# Side-chain changes in a minibinder for a Plasmodium pseudouridine synthase domain

The target is a pseudouridine synthase RsuA/RluA-like domain-containing protein from Plasmodium falciparum: MGYSKGKDLLKNKITIILNKPKHYLSISNDNKSYKKLLVRNLIRNENKYIQEEHKCMSYFIYKNVNIEKVPNLYVCGRLDANSSGLLIFTQNTLSNNYLLYRYKYNIEKEYVIKTYNSITQENMKLLKEHFYVDGKLIYKCHIQYVDNFTLIFKIYQGFHKIIRKMCMLSNIKIKSLHRIRIGNIHLNDLPIGKWRFLMPNEYFF

The starting design was a helical minibinder of 81 residues: MKEVEKAAEKIFKEAGLSKDEQKEAMKKLMKIYELGKDPGDNSQEISKTVVDLREKVPGVKNKHLNKFFKVLIEVLERENQ

Modelled complex:
Amino acid sequence: MGYSKGKDLLKNKITIILNKPKHYLSISNDNKSYKKLLVRNLIRNENKYIQEEHKCMSYFIYKNVNIEKVPNLYVCGRLDANSSGLLIFTQNTLSNNYLLYRYKYNIEKEYVIKTYNSITQENMKLLKEHFYVDGKLIYKCHIQYVDNFTLIFKIYQGFHKIIRKMCMLSNIKIKSLHRIRIGNIHLNDLPIGKWRFLMPNEYFF
Amino acid sequence: MKEVEKAAEKIFKEAGLSKDEQKEAMKKLMKIYELGKDPGDNSQEISKTVVDLREKVPGVKNKHLNKFFKVLIEVLERENQ
């Protein structure tokens, strides 16, 4: 009697975003993790951020949620230790392979890149031409010149170090790589090292 | 007179909603109120209902919803006394 189809449709899944600092690890694969800066260690109640525009709505929706007690909250869409910005944690575990596939191929991500060297027209020409990285064709990638030391990358592909490798092959020395958007989820004013709940108009998957 | 319904009607006026839009929005806003009465973890169902409302009635913006939620918090706190 209590196992209706409607109960399955009401399976609530918590999703949060974190503004990941540099030098934090997105996940750890060994028992020595206690000696490392792990992003999971930032997911504490004291690091919660509430946007003023949504203060009452966020409070109402999430008033009974203690983030430190939420089980099975996993990283989706890792960032390298030396990268910063938007990182997603979610309980949505229905199909880990399905979520990774959508992240890698079906959701546009936006990065701000700061460089050590002034960006030349030759750098931009190399970066915008037909491009292969590790034998894989780069497609659905839009690169915007902002100023002499700043690029914006909008890209669907999310395989390992794709942007860093593209820049290396184009003679661009990256100073920082900062993710500011995944699909309709924006980092906005979320401070470094802080996390927030997903807004109602934000979708991951 | 339900204070929650009056708060919703004020939002409809501010957002300039049609009669059909008001009917749809009221349905969703009252669902949110009922979900808020239960102290259990209804967070995702409330969020889903907000999304459905925004998609079906795009004139209702986050600013309108934030005002509505402020009223809901006040009403539900009084109802618990």

The site centred on a target helix carrying C56, M57, Y59, F60 and I61, preceded by a loop running through E52, E53 and H54. Nearby lay the target's K11 to K13 and a patch formed by P200, N201 and Y203. The binder faced this surface mainly with its third and fourth helices. All structures and binding outcomes here were computed, and none was checked by experiment.

## Round 1: I73A

I73A, in the binder's fourth helix, was predicted to weaken binding greatly. The isoleucine had rested against the target's C56, Y59 and F60, and with alanine the model could not place the binder reliably. A lone methyl group probably left too much of that hydrophobic patch uncovered.

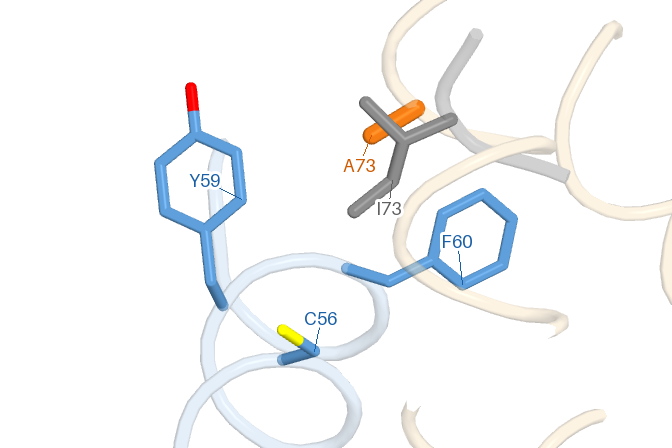
I73A beside target C56, Y59 and F60, with the old side chain in gray, the new one in orange and target residues in blue. Dashes in these pictures mark polar contacts in a single prediction; some don't hold up in repeat predictions, and the text doesn't count them.

## Round 2: L65Y

L65Y gave a predicted gain and became the running best. The leucine, also in the fourth helix, had only grazed target M57, whereas tyrosine lay against it, plausibly because a broad ring suits methionine's flexible, sulfur-containing side chain.

Neighbours shifted too. Binder R54 met target Y203, and binder N62 gained a hydrogen bond to N201 while losing its packing against target H54.

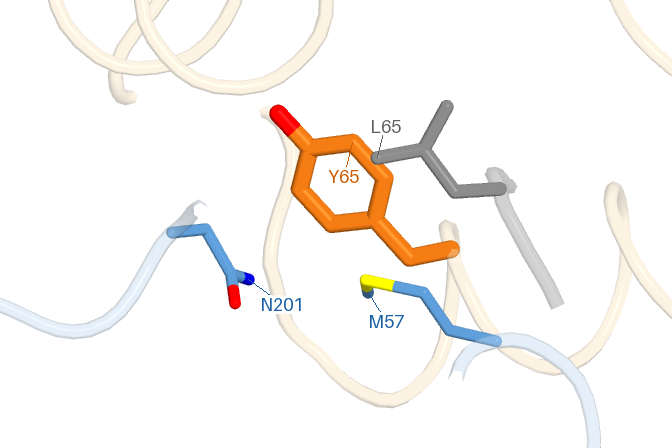
L65Y with target M57 and N201.

## Round 3: P39L/F69M

With P39L/F69M, the design was far less likely to bind, by the model, and had no dependable placement. Binder P39 sat in a loop without lasting target contact, while F69 covered the target's C56, M57 and F60. Losing that ring is a plausible cause, but replacing a proline can also loosen a loop.

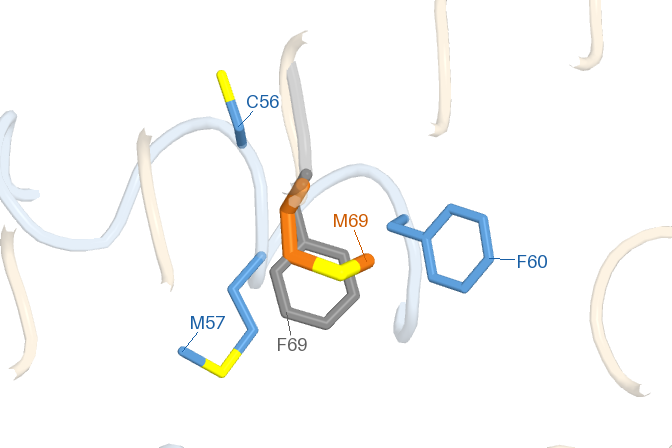
F69M, overlaid on the earlier pose, with target C56, M57 and F60.

## Round 4: G36K/K70M

G36K/K70M brought a large predicted loss, leaving the binder's position uncertain. G36, in the second helix, had just brushed target F60, and K70, in the fourth, had leaned on C56. A lysine may have crowded the space that glycine left open, though the effects of the two changes could not be separated.

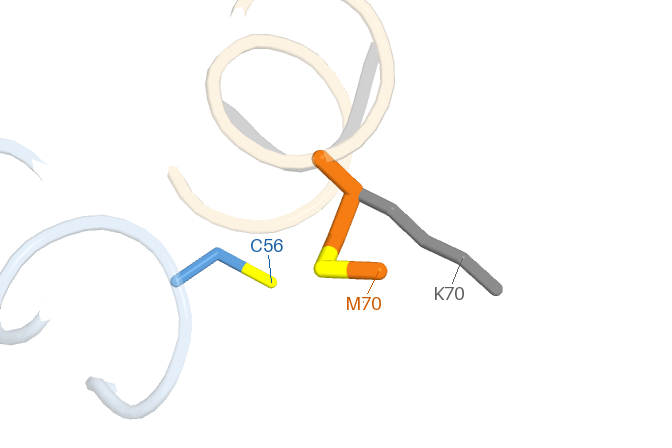
K70M, overlaid on the earlier pose, with target C56.

## Round 5: L72Y

Predicted binding was much weaker with L72Y, and no trustworthy complex emerged. Binder L72 had helped enclose target F60, along with I32, I46, F69, I73 and L76. A larger, rigid ring with a polar tip probably did not fit that tight hydrophobic cluster.

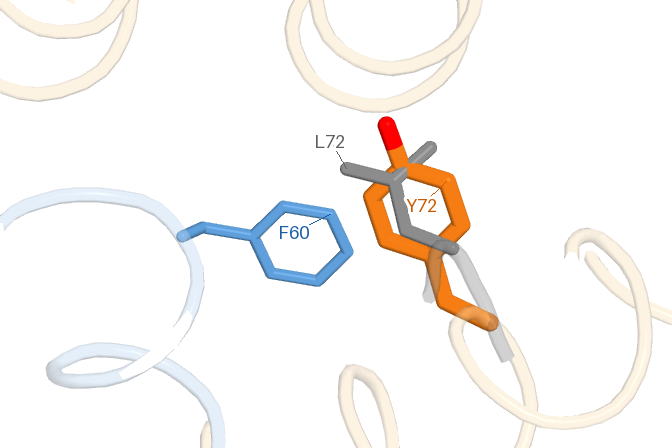
L72Y beside target F60.

## Round 6: V50I

V50I left predicted binding about the same and was not kept. In the third helix, valine touched the target's P200 and N201, and isoleucine reached M57 and I61 as well. Binder N62 gained a hydrogen bond to target H54, but binder I46 lost contact with I61. The extra carbon seems to have redistributed the packing without improving it.

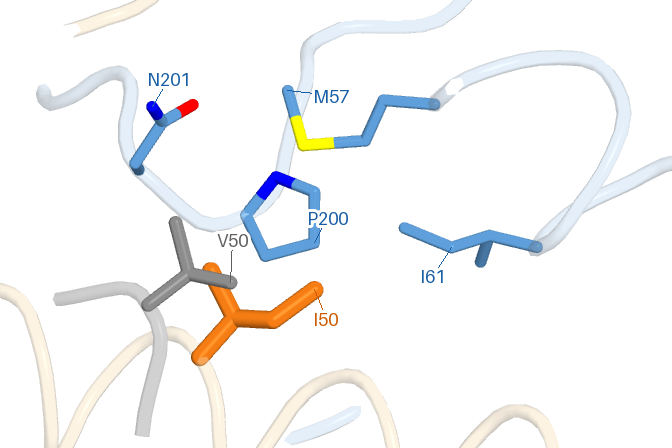
V50I with target M57, I61, P200 and N201.

## Round 7: N66Q

N66Q was predicted to weaken binding sharply, and the model no longer settled on a bound arrangement. This fourth-helix asparagine had hydrogen-bonded to the target backbone at E52 and C56 and nestled against E53 and C56. Glutamine carries the same amide one carbon farther out, which may have spoiled the geometry of those bonds.

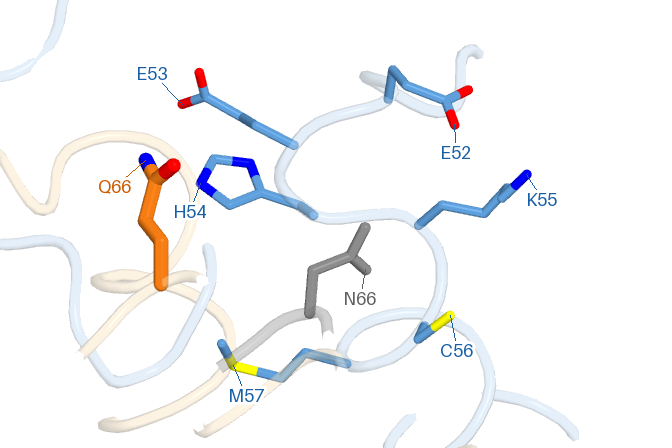
N66Q, overlaid on the earlier pose, with target residues E52 through M57.

## Round 8: R54I/I73L

R54I/I73L produced a large predicted loss, with no convincing placement. Binder R54, in the third helix, had hydrogen-bonded to the backbone of target N201 and lain against N201 and Y203. An isoleucine side chain cannot make that bond. Meanwhile, leucine at 73 kept isoleucine's size but branched differently over the target's C56, Y59 and F60. Either change could have been responsible.

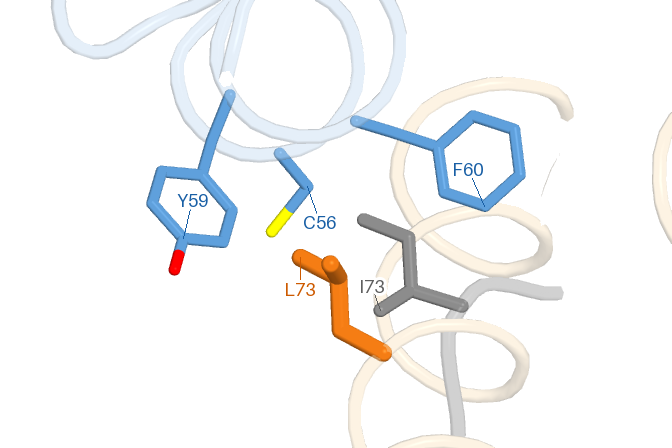
I73L with target C56, Y59 and F60.

## Round 9: N66M/F69M

The model rated N66M/F69M far less likely to bind and could not position it with confidence. The pair removed both the amide that bonded to the target backbone and the ring covering C56, M57 and F60. F69M had now appeared in two large predicted losses, though never alone.

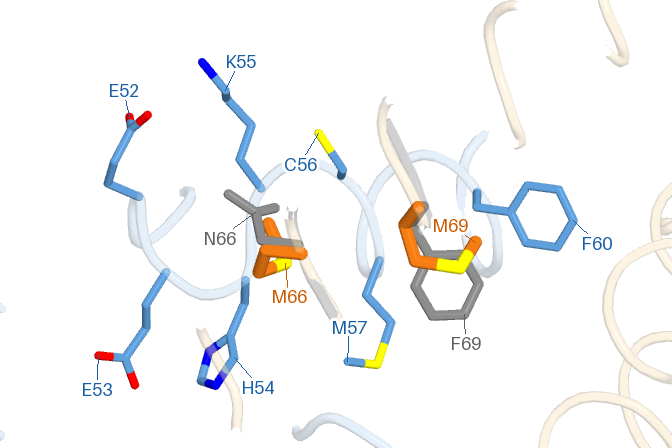
N66M/F69M, overlaid on the earlier pose, with target E52 through M57 and F60.

## Round 10: R54H/N66E

R54H/N66E was predicted to strengthen binding, and both changes joined L65Y in the running best. The binder's new histidine still touched target N201 but gave up arginine's hydrogen bond and its contact with Y203. Glutamate at 66 lay along target E53 through C56 and hydrogen-bonded to the backbone of K55, C56 and M57.

Those residues begin the target helix, where exposed backbone NH groups and a partial positive charge suit a carboxylate. Such helix capping is an attractive explanation, although this pair did not isolate glutamate's share of the gain.

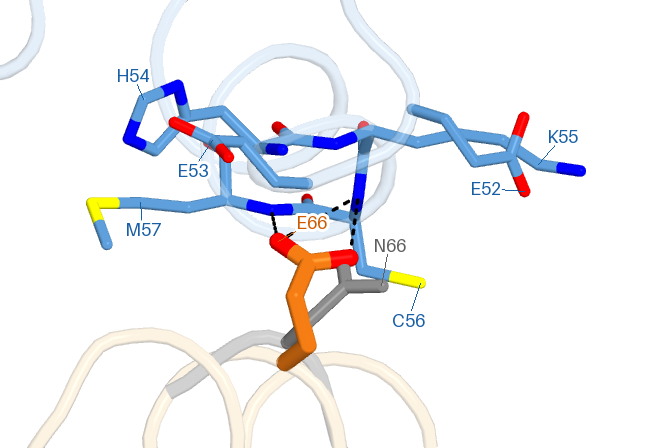
N66E with target residues E52 through M57.

## Round 11: V51Y/Y65M

V51Y/Y65M made predicted binding much weaker. Tyrosine at 51, in the third helix, kept valine's contact with target P200 and added Y203. However, methionine at 65 had no steady hold on M57, and binder Q44 lost contact with target K11. The bulky new ring may have shifted the binder, or the lost M57 contact may have mattered more.

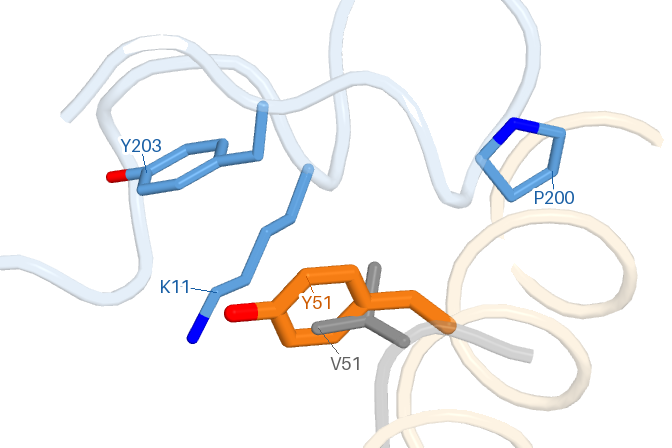
V51Y with target K11, P200 and Y203.

## Round 12: E66R

A large predicted loss followed E66R, and the binder's placement became unreliable. Glutamate had accepted hydrogen bonds from the target backbone at K55, C56 and M57. Arginine is bulkier, positively charged and a hydrogen-bond donor, so it was probably a poor match for the start of a helix.

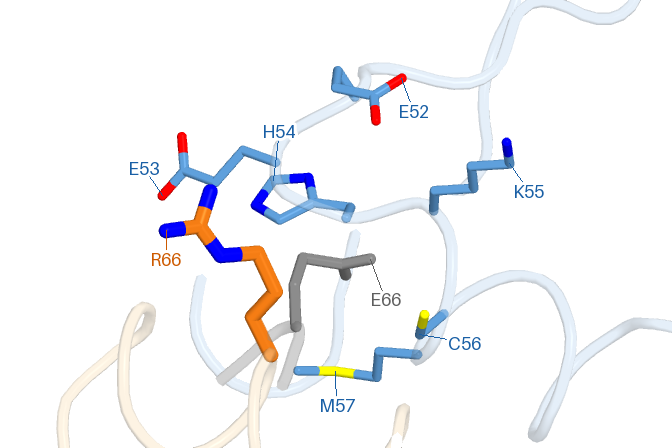
E66R with target residues E52 through M57.

## Round 13: E66M

E66M was also predicted to weaken binding greatly, again without a credible complex. Methionine has roughly glutamate's reach but no oxygens to bond with the target backbone at K55 to M57. Simply filling this space was apparently not enough.

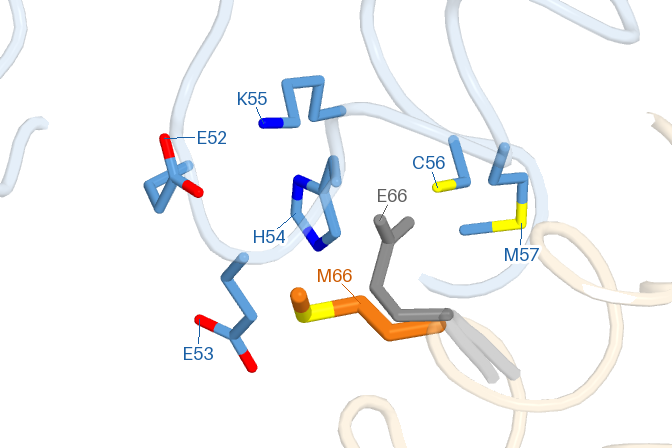
E66M with target residues E52 through M57.

## Round 14: Y65T

Y65T left the design less likely to bind, by the model. Threonine, presumably too short, did not keep tyrosine's contact with target M57, and binder H54 and N62 both let go of N201. A new hydrogen bond from the backbone of binder D41 to target N12 did not appear to compensate.

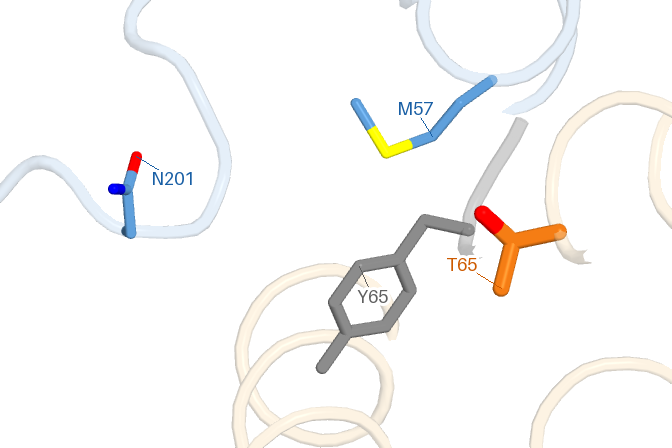
Y65T with target M57 and N201.

## Round 15: S47L

Predicted binding was stronger with S47L, which was carried into the running best. Serine, in the third helix, had touched target P200, whereas leucine spanned N12, I61 and Y203. It likely filled a partly hydrophobic gap between these separate stretches of the target chain.

Nearby, binder Q44 traded its K11 contact for a hydrogen bond to target Q91, and binder K48 settled against K11 and N12. The gain came despite binder N62 losing its bond to N201 and E66 losing its packing against target K55.

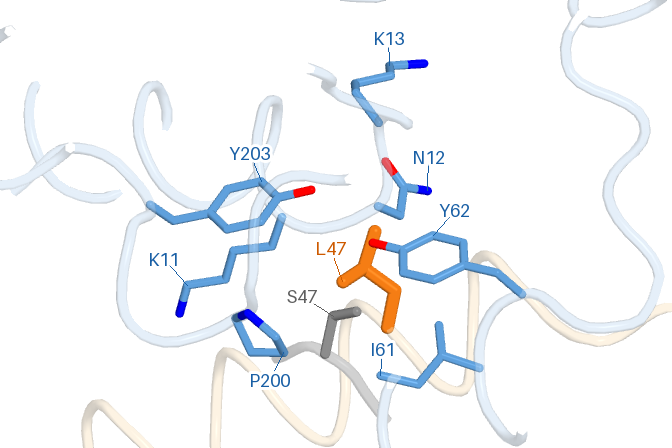
S47L with target residues including N12, I61, P200 and Y203.

## Round 16: K61L/Y65L

K61L/Y65L made no clear difference to predicted binding, so the running best stood. Binder position 61, in a loop, had no lasting target contact as either lysine or leucine. Leucine at 65 maintained the contact with target M57, while binder N62 also reached M57 and regained its hydrogen bond to N201.

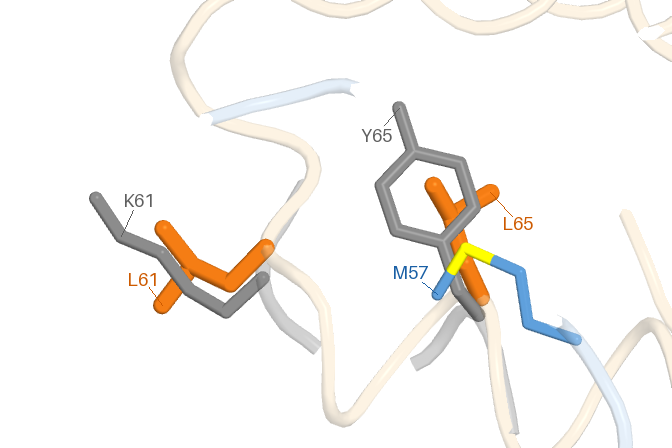
K61L/Y65L with target M57.

## Round 17: Y65L

Y65L alone also left predicted binding essentially unchanged and was not adopted. Leucine again met target M57. Binder N62 touched M57 and switched its hydrogen bond from target H54 to N201, and binder H54 reached target F204.

Tyrosine's advantage in round 2 therefore seems to have depended on its surroundings. After the intervening changes, the original leucine sat against M57 and served about as well.

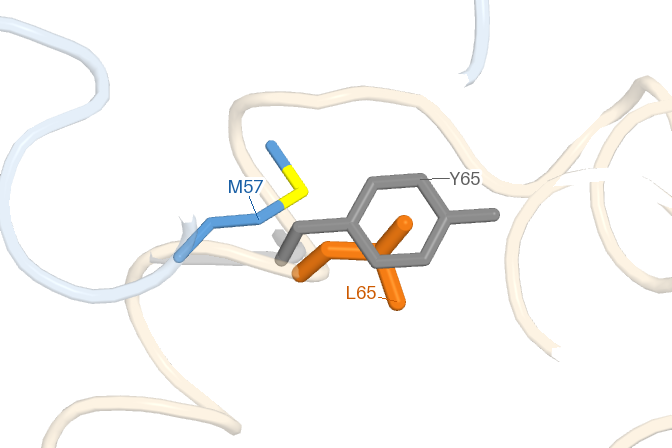
Y65L beside target M57.

## The final design

The best design overall came from round 15 and carried S47L/R54H/L65Y/N66E: MKEVEKAAEKIFKEAGLSKDEQKEAMKKLMKIYELGKDPGDNSQEILKTVVDLHEKVPGVKNKHYEKFFKVLIEVLERENQ

Its predicted binding was far stronger than the starting design's, and the model was confident in its interface.

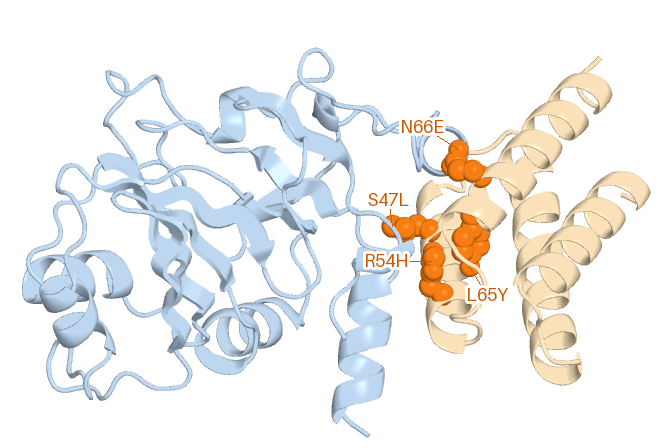
The final complex, with the target in pale blue, the binder in pale orange and side chains that differ from the start as orange spheres.

## What this target wants from a binder

The predictions favored a close-fitting hydrophobic cluster around target F60, built from binder I32, I46, F69, L72, I73 and L76. Shrinking 73 to alanine or enlarging 72 to tyrosine was costly. Phenylalanine looked the safer choice at 69, although it was only replaced alongside other changes.

At binder position 66, they favored a side chain that hydrogen-bonds to the backbone at the start of the target's K55 helix. Glutamate, introduced with histidine at 54, featured in the best design, and asparagine was workable. Glutamine, methionine and arginine are the ones to avoid.

The model also preferred leucine to serine at 47, against target I61 and Y203, and a side chain at 65 that stays on M57. Tyrosine or leucine did that in the final setting, while threonine did not, nor did methionine when paired with V51Y. Position 50 accepted valine or isoleucine. At the rim, binder Q44 hydrogen-bonded to target N12 and Q91, and the binder's acidic D52 and E55 formed salt bridges with target K11, E55 also with K7, though these positions were never varied.